A tryptophan in a loop near the end of the chain was the landmark of this site on an iron chaperone from Micrococcaceae. The site also included a second loop tryptophan, strands rich in small polar side chains, and a scattering of leucines and basic residues.

Target sequence: MDTLQEYLETIPNDENRAKLEHVIEWVTETFPDLKVEIKWNQPMMTHNGTFIISFSASSKHFSIAPELRVLEEFRDKLTKAEYSHSKALFRILWKQEVNYPLLAEIIERSIEYKKGSTTFWAR

The starting design was a helical minibinder of 87 residues: RKKLIELVEDALESAKKGEENAYFFVDLIKDDVSYMLEEAKENGDDEDEEEELEELQSKLKIILRAYEKNNQSEIIKALEKILKILQ

Modelled complex:
């Protein structure tokens, strides 16, 4: 699949599809320098060709993954926001409210972390 | 099932290149398997599917530990076994 719209159409629940679409729209409106690309069958936001953050839908939640180092820096805040997380991603249940201030912090840090990078993935 | 196979193939390709982002793919696969296992338990229809998913989940935990030790050969072997199970 090649487009965000094609990806979103794979989400069978209409409300969940609309929620994830809204989150991604919020990201692109808040951070207009980010591009949305479909890589590895999921939407990824890039800045100057470098990976910033990705989204992936599941049945009961969607997953959000910044670079590993950025996720590590936010573990305490993710716990306080009641978002479960692994080493590489955190999860927002479709029923949970999206903590947009926290998401903005993570994206801002990710852009700063990747500043000057010449490779898609961090080293 | 089809999405899961593609992710495992991507993880295997990334691991063979020695890319650190392979860990990212393994985490995604683990999340998908956990979801599938939860759904299979709720339906209760297929005990063989539950057992297969539990085996996959166990192998994925082993791979994540292998990444901590930076053992590329063990990671590749485990991913190849998982791909064979999914076929």
């Amino acid at each position: 699949m090649d487009t965000l719209q094609e990806y979103l159409e794979t989400i069978p629940n209409d409300e969940n599809r609309a929620k994830l679409e809204h989150v991604i729209e919020w990201v692109t409106e808040t951070f207009p320098d980010l591009k949305v690309e479909i890589k590895w069958n999921q939407p990824m936001m890039t800045h100057n060709g470098t990976f910033i953050i990705s989204f992936s839908a599941s049945s009961k939640h969607f997953s959000i993954a910044p670079e590993l180092r950025v996720l590590e820096e936010f573990r305490d805040k993710l716990t306080k926001a009641e978002y479960s997380h692994s080493k590489a991603l955190f999860r927002i249940l479709w029923k949970q409210e999206v903590n947009y201030p926290l998401l903005a912090e993570i994206i801002e840090r990710s852009i700063e972390y990747k500043k000057g990078s010449t490779t898609f993935w961090a080293r | 099932r089809k999405k899961l196979i593609e992710l495992v193939e991507d993880a295997l390709e990334s691991a063979k290149k020695g890319e650190e982002n392979a860990y990212f793919f393994v985490d995604l696969i683990k999340d998908d398997v956990s979801y599938m296992l939860e759904e299979a338990k709720e339906n209760g229809d297929d005990e063989d599917e539950e057992e297969e998913l539990e085996e996959l989940q166990s192998k994925l935990k082993i791979i994540l530990r292998a990444y901590e030790k930076n053992n590329q050969s063990e990671i590749i072997k485990a991913l190849e076994k998982i791909l064979k199970i999914l076929q």

All structures and binding effects described here were computed, and none was tested by experiment. The starting design could not be placed reliably on the target, and each mutant was made from the best design so far and compared with it.

## Mutant 1: E42L

E42L was predicted to leave binding about the same. The edit exchanged an acid for a hydrophobic side chain in the binder's second helix, but neither version settled into a dependable position on the target, so there were no contacts to compare. The starting design was kept.

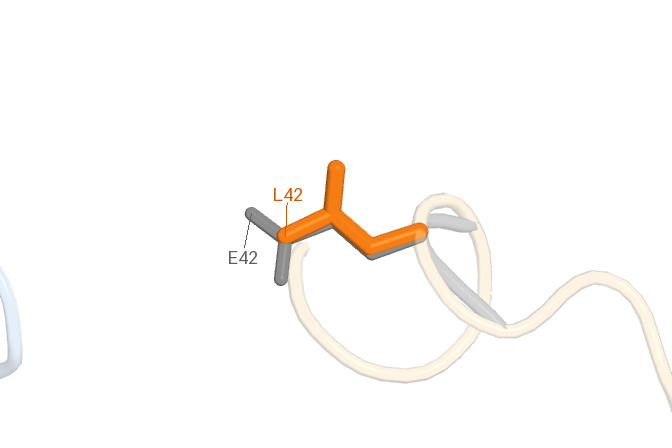
The E42L site, with the old binder laid onto the new pose and no target residue near enough to draw; in close-ups the old side chain is gray, the new one orange and target residues blue. Each close-up shows one of several predicted models, with close polar atoms joined by dashes; the text follows the consensus of the predictions, so the two can differ.

## Mutant 2: N21Q

With N21Q, the binder was predicted to bind more tightly. It now took up a defined position, with Q21, in its second helix, lying against the target's loop residue W121. Glutamine carries the same amide as asparagine on a chain one methylene longer, and it is more at home in a helix. Either reach or helix stability may have mattered. The edit was carried forward.

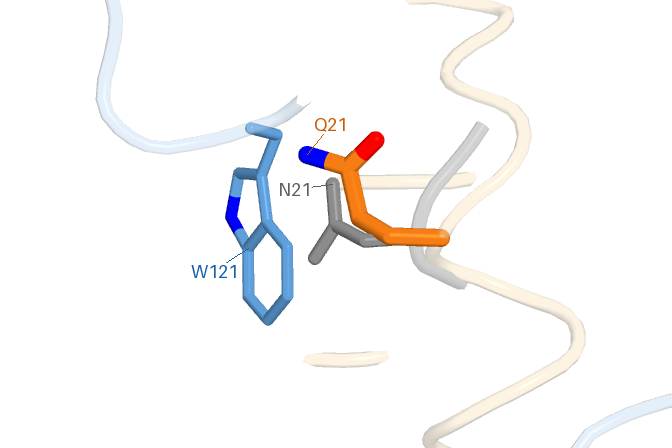
The binder's N21Q edit with target residue W121.

## Mutant 3: L28K+D31S

L28K+D31S was computed to be strongly unfavorable. In the second helix, the binder's D31 had formed hydrogen bonds to the target's strand residues H61 and S63 and a salt bridge with its R91, while L28 had grazed the target's Q42 and S56. The mutant no longer docked convincingly. Serine lacks the charge to pair with arginine, and the added lysine may have been unwelcome near a basic patch, but the two effects could not be separated. Both edits were dropped.

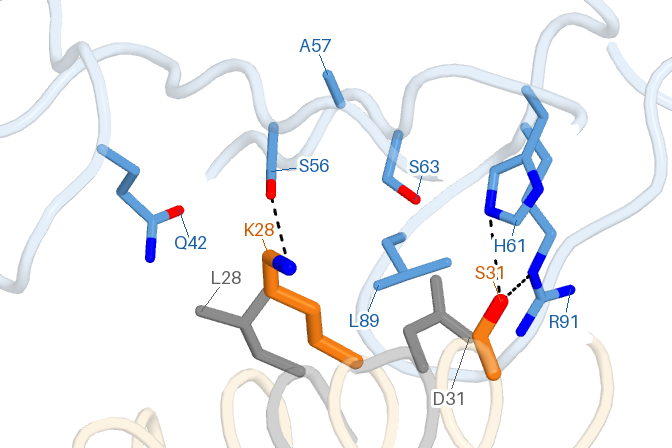
L28K+D31S with target residues including Q42, S56, H61, S63 and R91.

## Mutant 4: D27I

The modelled interface deteriorated sharply with D27I. The binder's D27, one helical turn from D31, had made a hydrogen bond to the target's S86 and rested against A88 and L89 in the same loop. With isoleucine, no reliable arrangement remained. Although alanine and leucine neighbors might seem to invite a hydrophobic residue, the loop probably needed a hydrogen-bond acceptor here. Aspartate stayed.

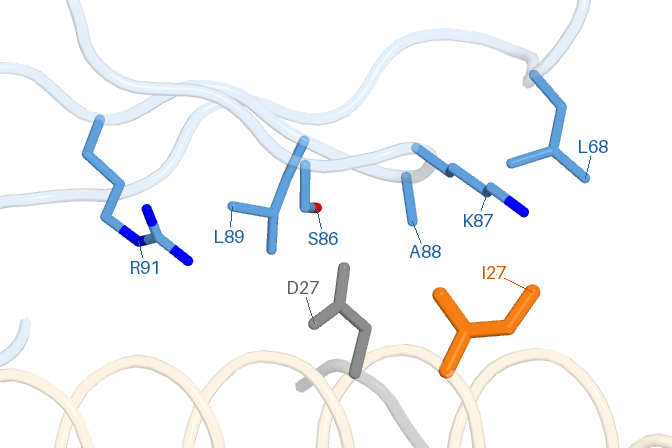
D27I with the target's S86, K87, A88, L89 and R91.

## Mutant 5: D27V

D27V was predicted to bind more weakly. The setback was smaller than with isoleucine, but the binder again lacked a settled position. Valine is the smaller of these two branched hydrophobic residues, and neither can replace the hydrogen bond to the target's S86. Together they suggested that losing the carboxylate mattered, beyond any problem of bulk. D27 was retained.

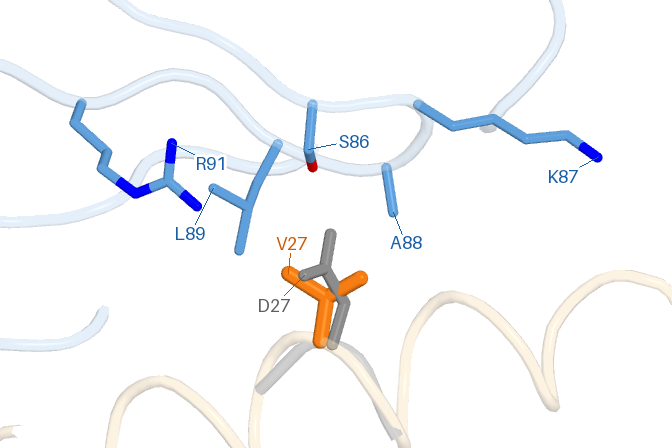
D27V with the target's loop from S86 to L89 and its R91.

## Mutant 6: Q21Y

Q21Y was expected neither to help nor to hurt. Tyrosine lay against the target's W121, as glutamine had, and an aromatic ring offered no evident advantage over an amide. Since both side chains are longer than the original asparagine, reaching the tryptophan may have counted for more than the chemistry of the contact. The binder kept Q21.

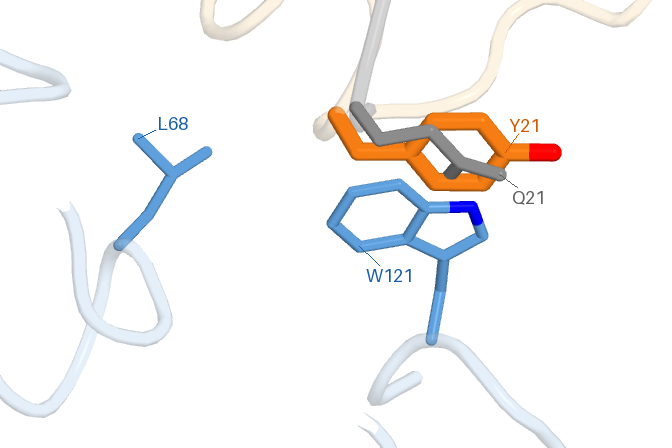
Q21Y with target residues L68 and W121.

## Mutant 7: Y35L

The modelled interface improved with Y35L. Tyrosine, farther along the binder's second helix, had leaned on the target's S59, whereas leucine met the next residue of that loop, K60. The methylene groups of a lysine offer a nonpolar surface, which plausibly suited the compact leucine. Elsewhere, the binder's E20 lost its close contact with the target's L68. Y35L joined N21Q in the best design so far.

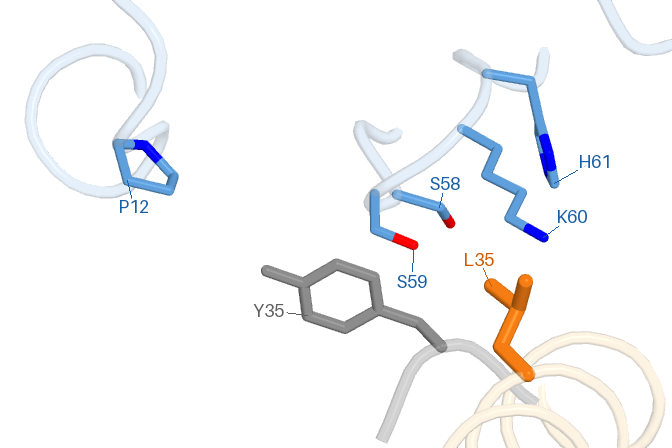
Y35L with the target's P12, S58, S59, K60 and H61.

## Mutant 8: E20L

E20L was expected to hurt binding severely. The binder's E20, early in the second helix, had only brushed the target's L68, yet with leucine there the binder could no longer be positioned with confidence. So light a contact did not explain so large a loss. The acid's charge may have been useful near the target's R69, next to L68. The edit was discarded.

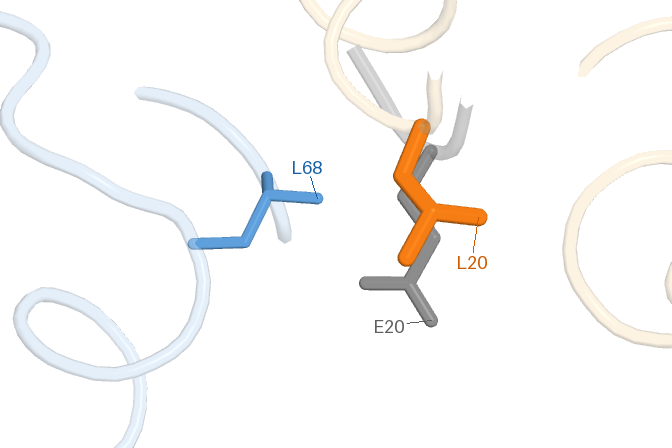
E20L with target residue L68.

## Mutant 9: F24L

F24L was computed to be favorable. From the binder's second helix, phenylalanine had pressed against the target's strand residues Q42, M44 and A65. Leucine kept the contact with A65 and exchanged the others for the target's loop residues A88 and L89. The binder's D31 also gained a hydrogen bond to the target's H61, a pairing seen earlier as well. A smaller, nonplanar side chain may have let the helix sit more comfortably between strands and loop. The edit was adopted.

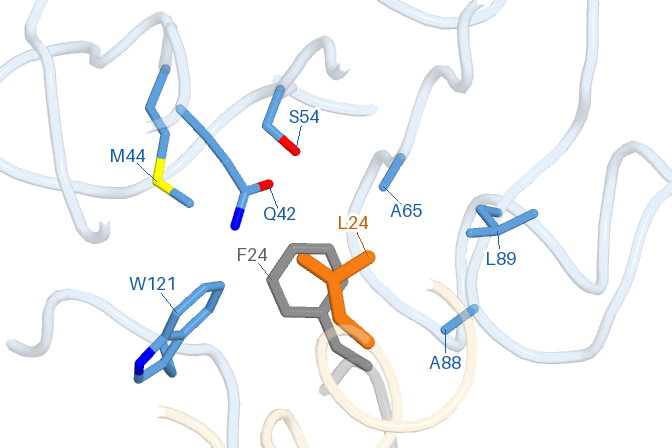
F24L with target residues including Q42, M44, A65, A88 and L89.

## Mutant 10: E6V

Predicted binding was essentially unchanged by E6V. In the binder's first helix, E6 had formed a hydrogen bond to the target's N41, which valine only skimmed. Meanwhile the binder's Y23 gained contact with the target's L68. Either the hydrogen bond was worth little, as is common when water competes for the same groups, or the new contact offset its loss. E6 remained.

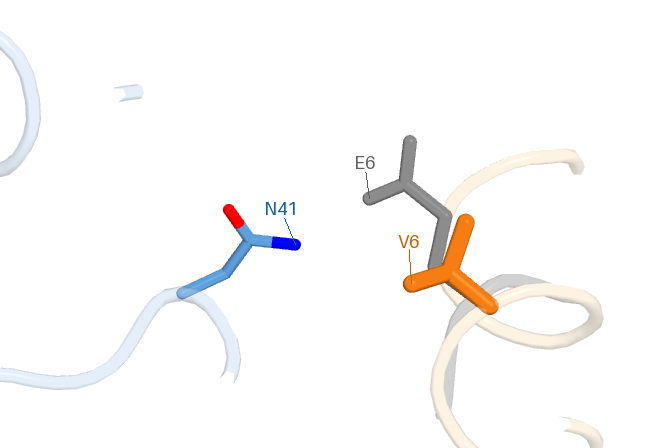
E6V with target residue N41.

## Mutant 11: D10E

The D10E mutant was predicted to bind more weakly. Aspartate in the binder's first helix had rested against the target's W40, and glutamate preserved that contact while adding a hydrogen bond to the same residue. The contacts therefore did not account for the result. Holding a longer, more flexible side chain in place may have cost more than the bond returned. D10 was kept.

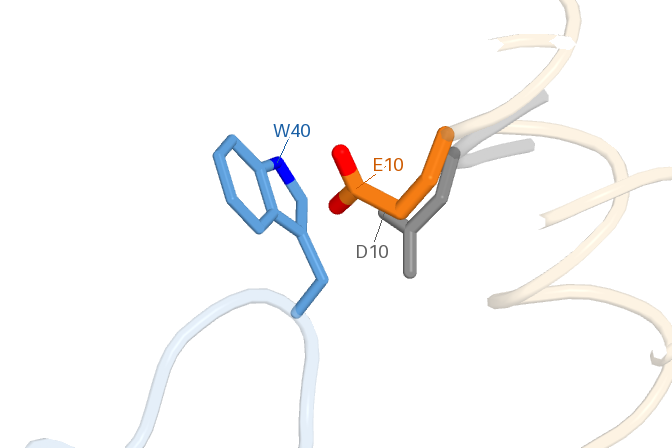
D10E with target residue W40.

## Mutant 12: E38S

E38S was computed to be about neutral. Neither glutamate nor serine at this position in the binder's second helix made a lasting contact with the target, which was consistent with the lack of effect. The edit was not taken up.

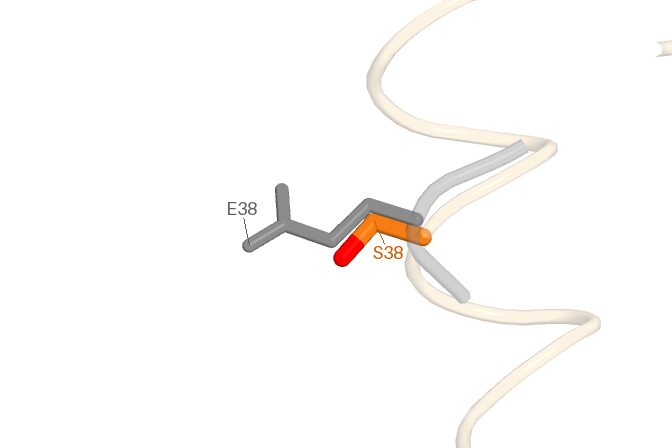
The E38S site, with no target residue close enough to be drawn.

## Mutant 13: M36K+L64A

M36K+L64A was expected to help. Neither position, in the binder's second and third helices respectively, touched the target consistently before or after, and the binder's L24 even lost its contact with the target's A88. The contacts thus offered no explanation. Replacing two sizable hydrophobic residues might have adjusted how the helices fitted together, but neither edit could be credited alone. Both were carried forward, alongside N21Q, Y35L and F24L.

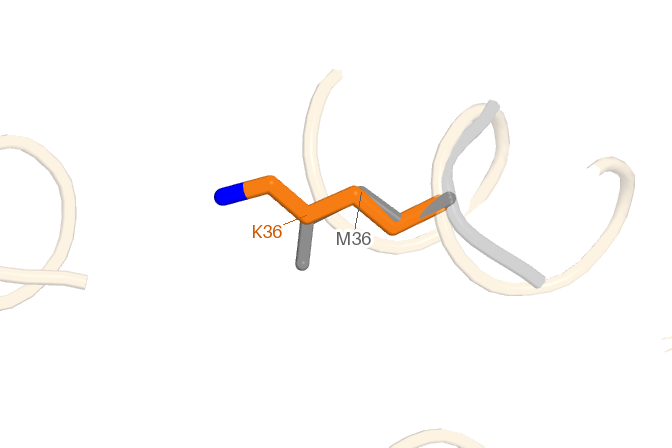
The M36K site, with no target residue within drawing distance.

## Mutant 14: I29L

I29L was computed to be unfavorable. Neither isomer at this position in the binder's second helix had a persistent partner on the target, so the cause was probably indirect. Moving a side chain's branch point changes its shape, which could have disturbed the binder's own packing behind the interface. Isoleucine was retained.

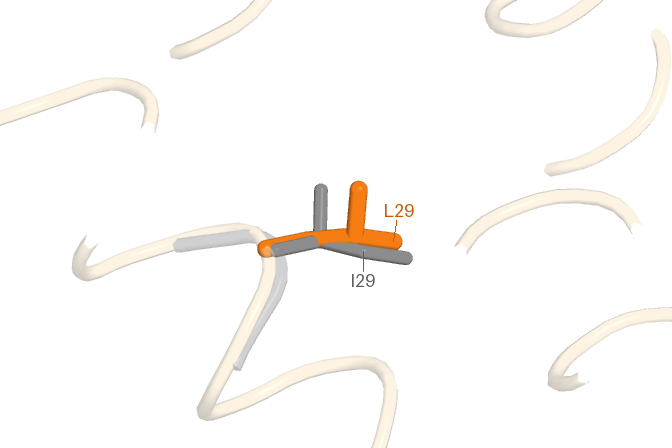
The I29L site, with no target residue near enough to appear.

## Mutant 15: D32N+E39I

With D32N+E39I, the modelled interface deteriorated. Neither acid in the second helix had engaged the target steadily. In the mutant the binder shifted, with N32 lightly touching the target's N41, Q42 and A57, and I39 lying against its P12. The binder's D10 gained a hydrogen bond to the target's W40, and its L24 and F25 met the target's W121.

In exchange, the binder lost the hydrogen bonds from E6 to the target's N41 and from D27 to the backbone of the target's K87, as well as the contact of L24 with the target's A65. The new contacts apparently did not repay the loss of the old seating, although which edit drove the shift was unresolved. Neither was kept.

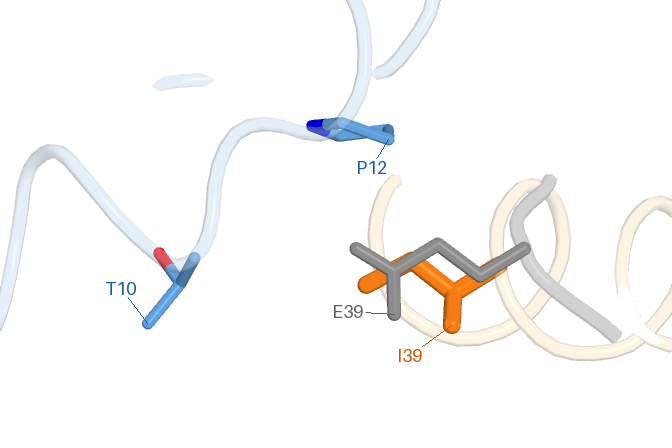
E39I with target residues T10 and P12, the old binder laid onto the new pose.

## Mutant 16: E38S

Tried in the design that now carried M36K+L64A, E38S was predicted to make no appreciable difference. In this background the binder's E38 had formed a salt bridge with the target's K60. Serine gave that up, and the bridge between the binder's E20 and the target's R69 disappeared too. Ion pairs between flexible surface side chains often contribute little, which may have been true of both. The best design so far stood.

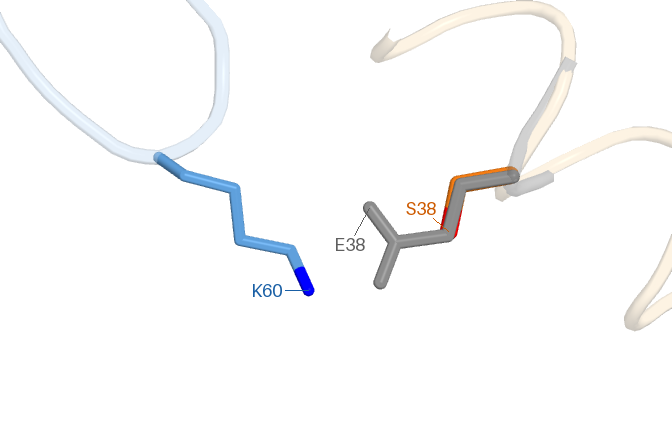
E38S with target residue K60.

## Mutant 17: D32N+S34A

The modelled interface held level with D32N+S34A. Both positions lay in the binder's second helix, and neither maintained contact with the target in either form. The result hinted that the earlier setback with D32N+E39I owed more to E39I or to the combination, though D32N was never tried alone. These edits were set aside.

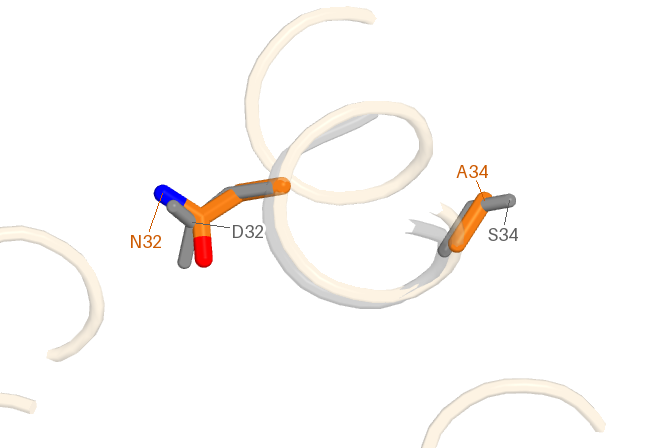
The D32N+S34A sites, with no target residue close enough to show.

## Mutant 18: F25M

F25M was expected to hurt binding. Methionine in the binder's second helix still lay against the target's W40, as phenylalanine had. The binder's Q21 even gained a hydrogen bond to the target's W121, and its Y23 a contact with the target's L68, so the pattern of contacts did not explain the loss. A rigid aromatic ring probably complemented the indole of W40 better than a flexible thioether did. F25 was kept.

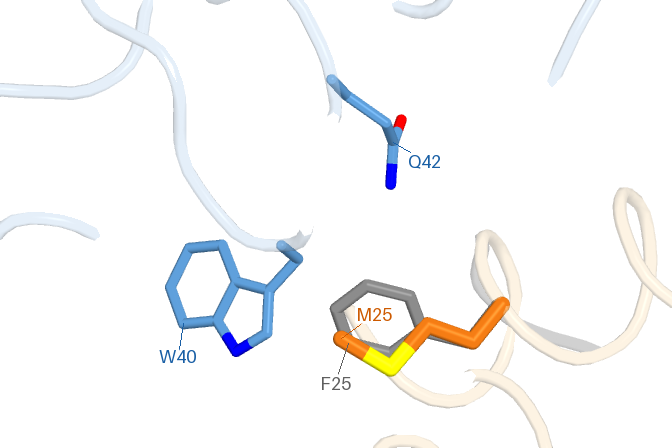
F25M with target residues W40 and Q42.

## What the target favored

The best design overall was mutant 13, which differed from the start by N21Q+F24L+Y35L+M36K+L64A. It had a confidently modelled interface and was predicted to bind far more tightly than the starting design.

Final sequence: RKKLIELVEDALESAKKGEEQAYLFVDLIKDDVSLKLEEAKENGDDEDEEEELEELQSKLKIIARAYEKNNQSEIIKALEKILKILQ

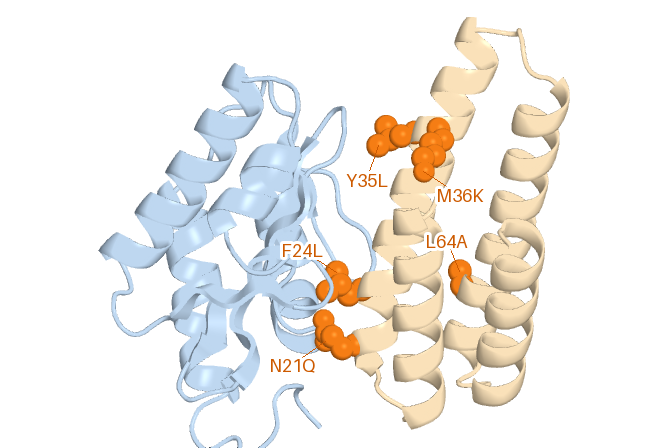
The whole final complex, with the target pale blue, the binder pale orange and the side chains that differ from the start as orange spheres.

The predictions favored a binder whose second helix presented both acids and hydrophobic side chains. Aspartate suited position 27, where it finally formed hydrogen bonds to the backbone of the target's K87 and A88. The binder's D31 engaged the target's H61 and R91, though it was edited only together with L28, which ended up against the target's L89. At position 20, beside the target's L68 and R69, glutamate was strongly preferred to leucine, even though its salt bridge seemed dispensable.

Among the binder's packing residues, leucine was favored over the original aromatics at position 24, against the target's A65, and at position 35, against its K60. Phenylalanine was favored over methionine at position 25, against the target's W40, while glutamine or tyrosine at position 21 reached its W121. In the first helix, position 10 fared better with aspartate than with glutamate. The polar contacts of the binder's E6 and E38 could be given up at little predicted cost.

The predictions argued against hydrophobic replacements for the binder's E20 and D27, and against the pairs L28K+D31S and D32N+E39I. Among binder positions without steady target contact, they favored keeping I29 and adopting K36 with A64, for reasons the contacts did not reveal.